# Mutating a minibinder against a bacterial cyclophilin-like domain

The target was a bacterial cyclophilin-like domain-containing protein.

Target sequence: MKRPSLPLLLLLLLLSGTGACENDSSEPANLPTMSTRLRIRIGSDTFTATLFDNPSSAAFVARLPLTVAMSELNSNEKYYDFATGLPTNATNPGTIQAGDLMLYGSETLVLFYKSVATSYRYTRLGRIDNPARLAAALGAGSVTVTFEL

Starting binder: NEADLASMTPAEKLAYARRLRAEIRRRGGRDTGELKAQMRATLGSNDVSKMTQAEYDESVELAYTMNQ

Modelled complex:
């Protein structure tokens, strides 16, 4: 057949079309969302966290500004129990990362400052963007932490 | 001995925390403030880098259920 160009043109157009679709699916997740940024103040240090977009983080934001004494556990986390619970959607993260802000059950706010494997389920609230100084700022024992927008 | 957290192993601290939680529950929330403070101090004195996974998991459960 002396006219193979139509199949080749159709194939080229299909390849071009499929390439464009991939770009939409792979858009980066770092879109700026100013309403989801959280400030965490510990002594003279201030950390910025990114909140997840879910009902639990929204309910947590409704409690802000919040200044609380957090208790130490295991030299990897600080925790605080709310008197009244938040909405939950607990999943097992497998491995917690330093800077993770989580809810255990409906009432326990947890700020992790070291990575750890876990068998427990948490509702994810947010994550500190740069946790490198977090352990030093939190220190040993009980610590006062301020959460604010 | 119970007040000397610096000399206790993670297993000994967990055993002590279990006794404290049992007493807290037996009292039904009455006069439990000092017991809870001692339990928080005991569990807070642990270090995850010196614990087995089973010890870490139990410490988390004890801490999160202290008020129940």
């Amino acid at each position: 057949m002396k006219r193979p160009s139509l199949p080749l043109l159709l194939l080229l157009l299909l390849l071009s079309g499929t390439g464009a679709c991939e770009n939409d699916s792979s858009e980066p997740a770092n879109l700026p969302t100013m309403s989801t940024r959280l400030r965490i103040r510990i002594g003279s240090d201030t950390f910025t966290a990114t909140l997840f977009d879910n009902p639990s983080s929204a309910a947590f934001v409704a409690r802000l500004p919040l200044t609380v004494a957090m208790s130490e556990l295991n030299s990897n986390e600080k925790y605080y129990d709310f008197a009244t619970g938040l909405p939950t959607n607990a999943t097992n993260p497998g491995t917690i990362q330093a800077g993770d802000l989580m809810l255990y059950g409906s009432e326990t706010l947890v700020l992790f400052y070291k990575s750890v494997a876990t068998s427990y389920r948490y509702t994810r609230l947010g994550r500190i963007d740069n946790p490198a100084r977090l352990a030093a700022a939190l220190g040993a024992g009980s610590v006062t932490v301020t959460f604010e927008l | 001995n119970e007040a000397d957290l610096a000399s206790m192993t993670p297993a000994e601290k967990l055993a002590y925390a279990r006794r404290l939680r049992a007493e807290i529950r037996r009292r039904g929330g009455r006069d439990t403030g000092e017991l809870k403070a001692q339990m928080r101090a005991t569990l807070g004195s642990n270090d995850v880098s010196k614990m087995t996974q089973a010890e870490y998991d139990e410490s988390v459960e004890l801490a999160y259920t202290m008020n129940q």

All structures and effects on binding described here came from a computer model, and none was measured.

## V48K

We began with V48K, and predicted affinity was far lower. The binder's loop residue Val48 had rested against the target's Asn76 while making a backbone hydrogen bond to Asn74. Lysine kept that bond but leaned on the target's Val116 instead, and the binder's Asn46 and Met51 stopped packing on Asn74. A long, charged side chain seemed to unsettle the loop. The starting design remained the incumbent, our best so far.

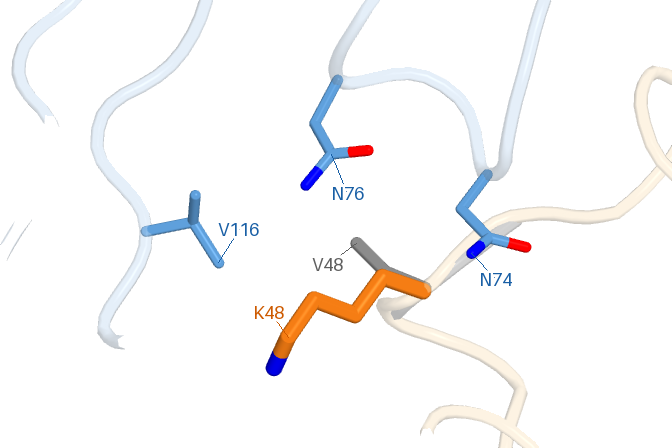
V48K, with the old binder laid onto the new pose, shows the old side chain in gray, the new one in orange and the target's Asn74, Asn76 and Val116 in blue. Each close-up shows one of several predicted models, with close polar atoms joined by dashes; the discussion ignores those that don't recur across predictions.

## A54S+E58R

With A54S+E58R, predicted affinity increased. Neither position, both in the binder's helix 4, touched the target steadily before or after. Elsewhere, the binder's Leu43 gained a backbone hydrogen bond to the target's Asn74, and its Ala63 settled against the target's Tyr79. Any effect was presumably indirect, and we could not assign it to either mutation. This mutant became the incumbent.

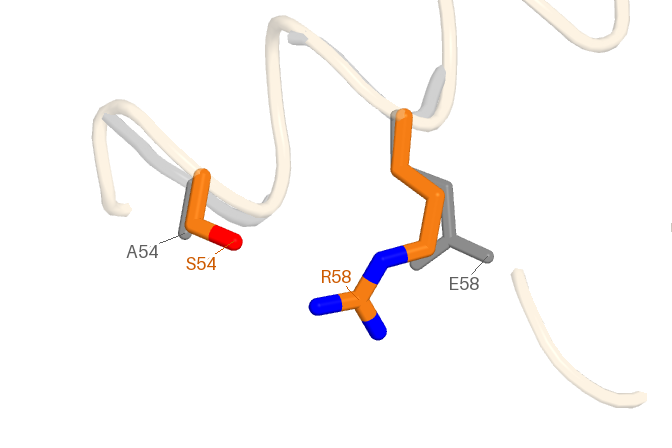
A54S and E58R are shown with no target residue near enough to draw.

## Q53M+V60R

Next came Q53M+V60R, a predicted gain. In helix 4, Val60 had simply packed on the target's Tyr120. Arginine, with a long aliphatic stem and a polar tip, kept that packing and added hydrogen bonds to the target's Thr118 and Tyr122. The binder's Glu61 and Tyr64 also picked up contacts with Tyr120.

Met53, meanwhile, gave up glutamine's hydrogen bond to the backbone of the target's Ala117, and the binder's Leu43 and Asp57 each lost a hydrogen bond. Arg60 offered the more visible explanation, but it was never tested alone. Both mutations were carried forward.

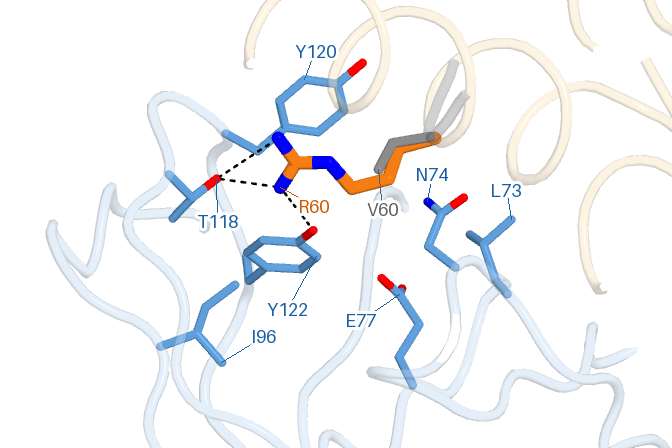
V60R is shown among target residues including Thr118, Tyr120 and Tyr122.

## N46L

The N46L mutant was more likely to bind, by the model. Like asparagine, leucine in this binder loop packed on the target's Asn74 and made backbone hydrogen bonds with Ser75. The only new contact was a distant one, the binder's Tyr64 packing on the target's Glu77. Leucine may have offered a better nonpolar surface at a similar size, although the contacts did not settle the question. Leu46 joined the incumbent.

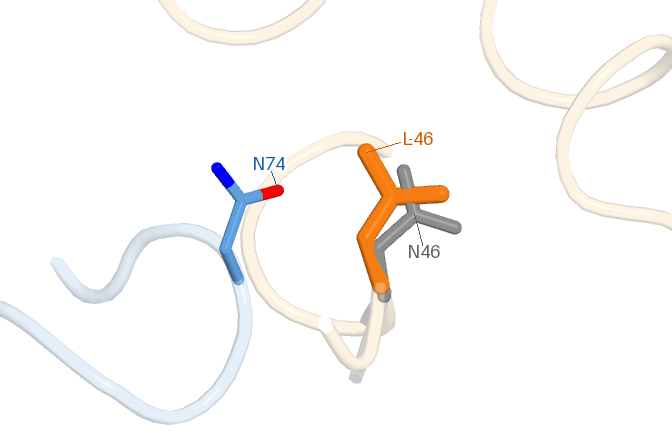
N46L is shown beside the target's Asn74.

## L46M

At the same position, L46M was predicted to be tolerated, with essentially no change. Methionine preserved the backbone hydrogen bonds to the target's Ser75 but no longer packed on Asn74. That particular side-chain contact therefore appeared dispensable, at least with a flexible hydrophobic replacement. We stayed with leucine.

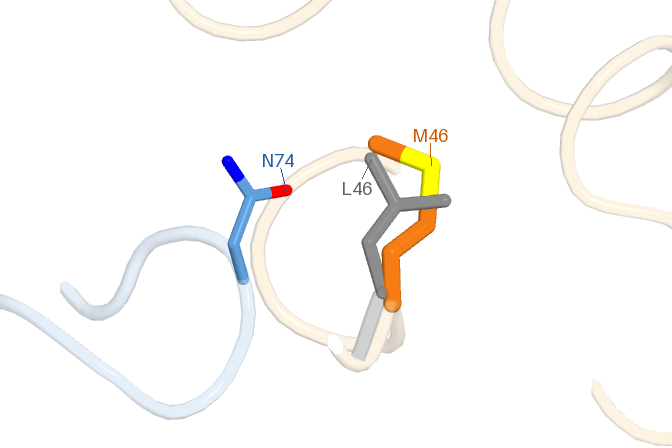
L46M is shown next to the target's Asn74.

## L43M+Y64W

L43M+Y64W was predicted to be severely damaging, and the model could not place this mutant reliably. Leu43, in helix 3, had only grazed the target. Tyr64, in helix 4, had hydrogen-bonded to the target's Glu77 and Tyr122 and packed against those two as well as Tyr104, Thr108, Val110 and Tyr120. Tryptophan is bulkier and lacks the hydroxyl, which made it the likelier cause, though Met43 could not be excluded.

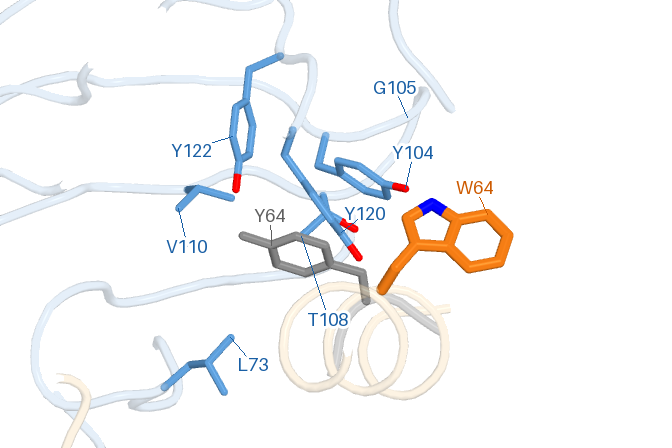
Y64W, with the mutant laid onto the incumbent's pose, is shown among target residues including Tyr104, Thr108, Val110 and Tyr122.

## V48E

Predicted affinity decreased sharply with V48E. Glutamate kept the backbone bond to the target's Asn74 but traded valine's packing on Asn76 for Asn74 and Val116. The binder's Leu46 and Met51 came away from Asn74, much as the loop had loosened with lysine. Since opposite charges behaved alike, the site probably preferred valine's compact, nonpolar shape.

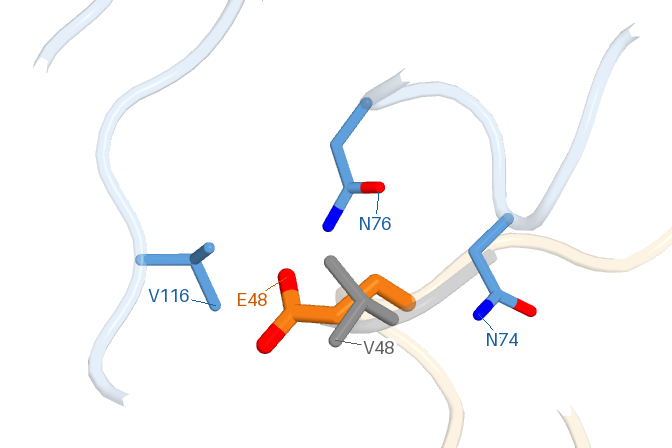
V48E is shown with the target's Asn74, Asn76 and Val116.

## L46V+E61Q

For L46V+E61Q, the model predicted a large loss. Val46 held none of leucine's contacts, not even the backbone bonds to the target's Ser75, and the binder's Asp47 and Met51 also let go. In helix 4, Gln61 lacked the backbone hydrogen bond that Glu61 had made to the target's Tyr120. Valine branches close to the backbone and may have distorted the loop, but with two sites disturbed we could not divide the cost.

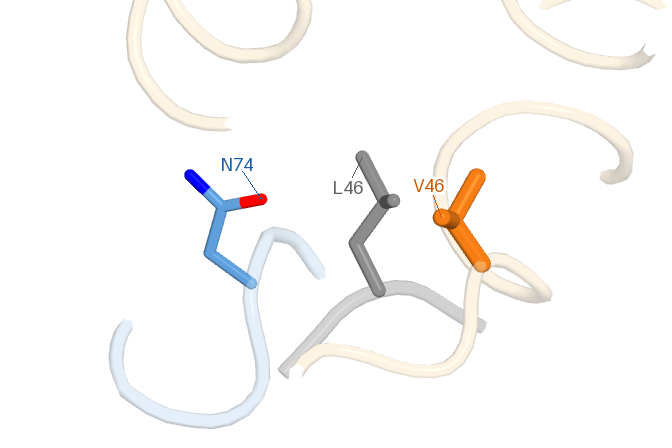
L46V is shown near the target's Asn74.

## G44R+L46N

G44R+L46N made the binder far less likely to bind, by the model. Gly44, in helix 3, had hardly reached the target, whereas arginine packed on its Glu72. The restored Asn46 kept just one backbone bond to the target's Ser75 and no packing on Asn74. Asparagine had held all of those contacts in earlier designs, so Arg44 may have displaced the loop, compounding the loss of leucine.

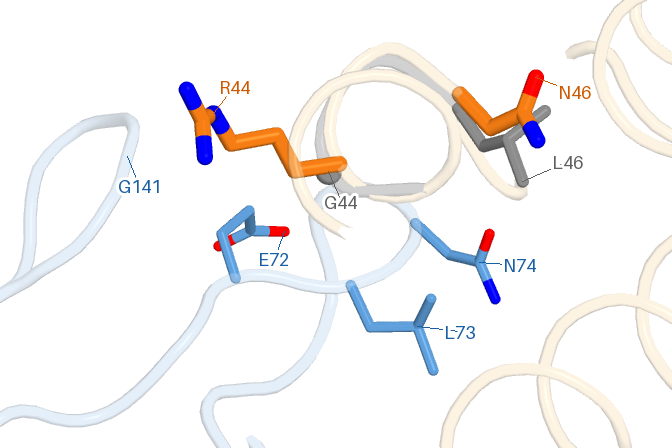
G44R and L46N are shown with target residues including Glu72, Leu73 and Asn74.

## R60A+Y64H

With R60A+Y64H, predicted affinity was much lower. Ala60 still touched the target's Tyr120 but could not hydrogen-bond to Thr118 or Tyr122. The smaller ring of His64 packed on the target's Tyr79, Tyr104 and Thr108, losing Val110 and both of tyrosine's hydrogen bonds. New bonds from the binder's Tyr56 and Asp57 evidently did not compensate. Both mutations thinned the same polar network, and either could have dominated.

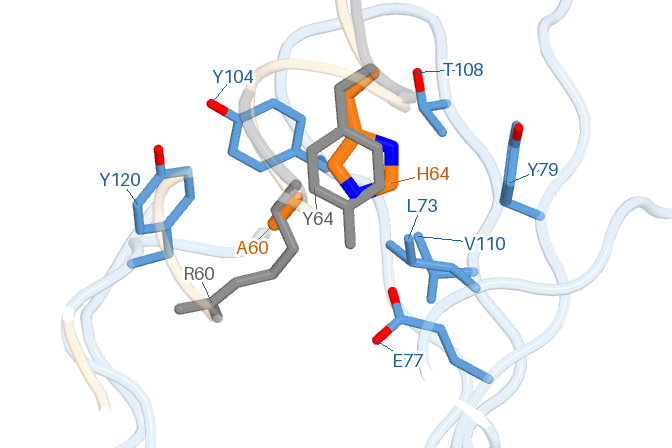
R60A and Y64H are shown among target residues including Glu77, Tyr104, Thr108 and Tyr120.

## A63M+Y64F

A63M+Y64F brought a heavy predicted loss and left no dependable model of the complex. In the incumbent, Ala63 lay against the target's Leu73 and Tyr79, where methionine would need much more room. Phenylalanine retained the ring of the binder's Tyr64 but not the hydroxyl needed for hydrogen bonding to the target's Glu77 and Tyr122. Crowding and missing bonds were both plausible, so this was no clean test of the hydroxyl.

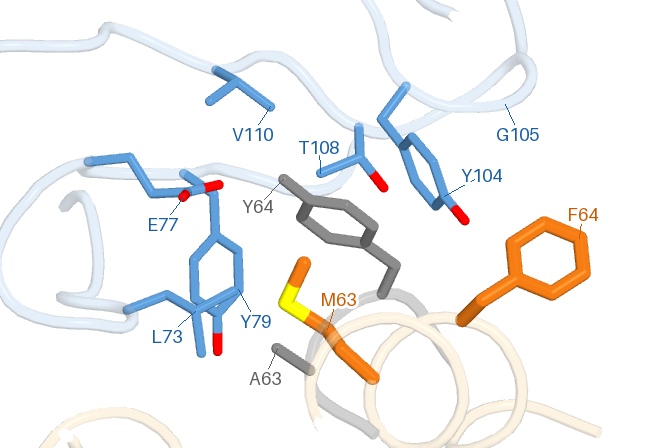
A63M and Y64F are shown with target residues including Leu73, Glu77, Tyr79 and Tyr104.

## R40I+D57S

Predicted affinity fell steeply for R40I+D57S. Arg40, in helix 3, had packed on the target's Ser71, which the shorter isoleucine only brushed. In helix 4, Ser57 kept aspartate's backbone hydrogen bond to the target's Tyr120 but lost the packing there. The binder's Arg60 also lost its bond to the target's Tyr122. Shortening these two side chains apparently loosened the wider interface, in shares we could not separate.

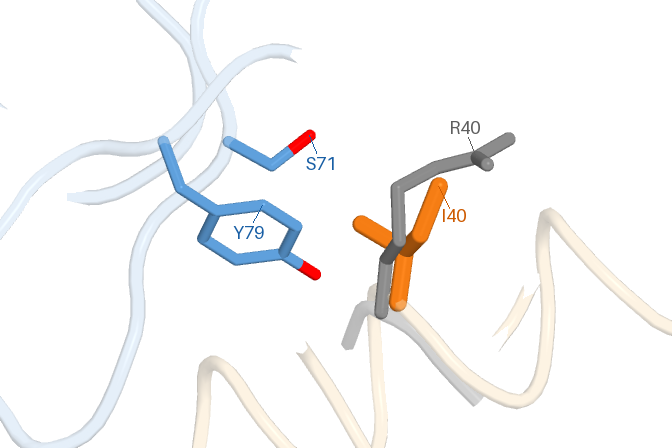
R40I is shown with the target's Ser71 and Tyr79.

## L46E

On its own, L46E was predicted to be highly damaging. Glutamate still packed on the target's Asn74, but the backbone-to-backbone bond with Ser75 disappeared, as did the packing of the binder's Met51 on Asn74. Compare methionine, which had kept that bond, lost the packing and been tolerated. Backbone pairing seemed to matter more, and a charged side chain may have disturbed it.

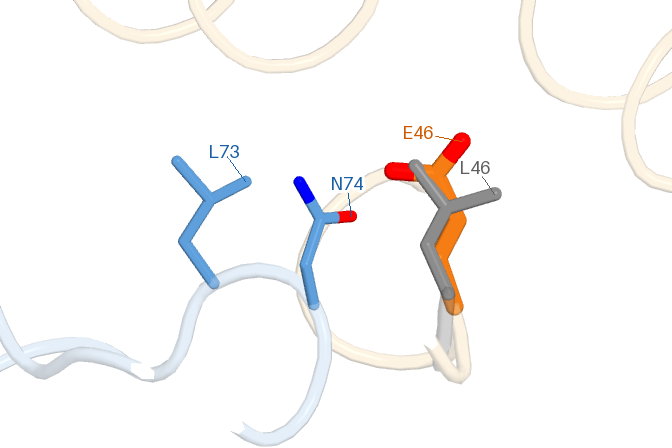
L46E is shown beside the target's Leu73 and Asn74.

## A63T+N67Q

The A63T+N67Q mutant was much less likely to bind, by the model, which found no convincing arrangement for the complex. Threonine added a branched, polar group where Ala63 had met the target's Leu73 and Tyr79. Glutamine lengthened the binder's Asn67, just beyond helix 4, which had hydrogen-bonded to the target's Asp81. Either could have spoiled the fit.

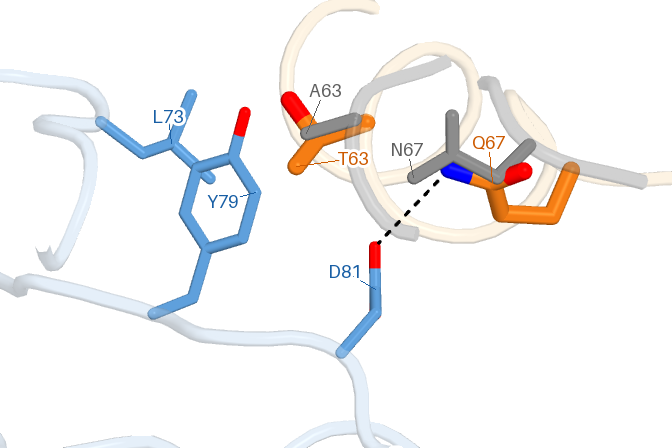
A63T and N67Q are shown with the target's Leu73, Tyr79 and Asp81.

## A63V

A63V alone produced a large predicted loss. Valine still packed on the target's Leu73 and Tyr79, but the binder's neighboring Tyr64 lost its packing on the target's Glu77 and Val110. The extra bulk probably nudged helix 4 out of position, and valine also favors helices less than alanine does. This fit with the mutants that had carried methionine or threonine here.

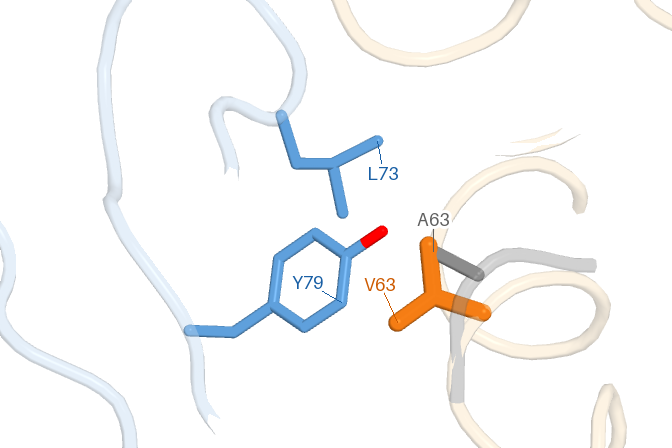
A63V is shown against the target's Leu73 and Tyr79.

## G44R+M53Q

Under G44R+M53Q, predicted affinity decreased greatly, and the binder's placement became uncertain. Gly44 and Met53 had both made only glancing contact with the target, so lost contacts explained little. Glutamine at 53 had been compatible with a modelled interface in the starting design, while Arg44 had now appeared in two much poorer mutants. That cast suspicion on replacing the glycine, without isolating it.

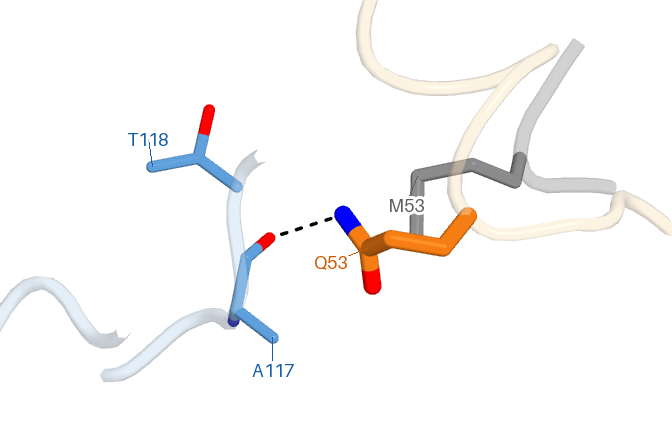
M53Q is shown near the target's Ala117 and Thr118.

## What this target wants from a binder

The best design overall carried N46L+Q53M+A54S+E58R+V60R. Its predicted affinity was far higher than that of the starting binder, and its interface was modelled with confidence.

Final binder: NEADLASMTPAEKLAYARRLRAEIRRRGGRDTGELKAQMRATLGSLDVSKMTMSEYDRSRELAYTMNQ

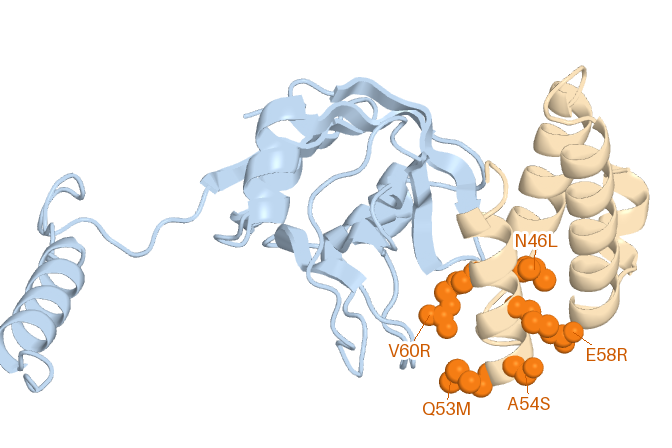
The final complex is shown with the target in pale blue, the binder in pale orange and the side chains that differ from the start as orange spheres.

The predictions favored two main areas of contact. One was the binder's loop, pairing its backbone with the target's Asn74 and Ser75. It did best with leucine or methionine at 46 and compact valine at 48, with Asp47 and Met51 packing alongside.

The other was helix 4. Here the predictions favored tyrosine at 64, its ring against the target's Tyr104, Thr108 and Val110 and its hydroxyl bonded to Glu77 and Tyr122, although every replacement came with a second mutation. They favored a small alanine at 63, and a pair of mutations that included arginine at 60, long enough to reach the target's Thr118 and Tyr122. The binder's Tyr56 and Ser59 added hydrogen bonds to the target's Asn76 and Asn74, while its Asp57 and Glu61 held Tyr120. Its Arg40 and Asn67 met the target's Ser71 and Asp81.

The clearest things to avoid, by the model, were a long charged side chain at 48, glutamate at 46 and added bulk at 63. Paired mutations also counseled against valine at 46, arginine at 44, other rings at 64 and shorter side chains at 40 and 57.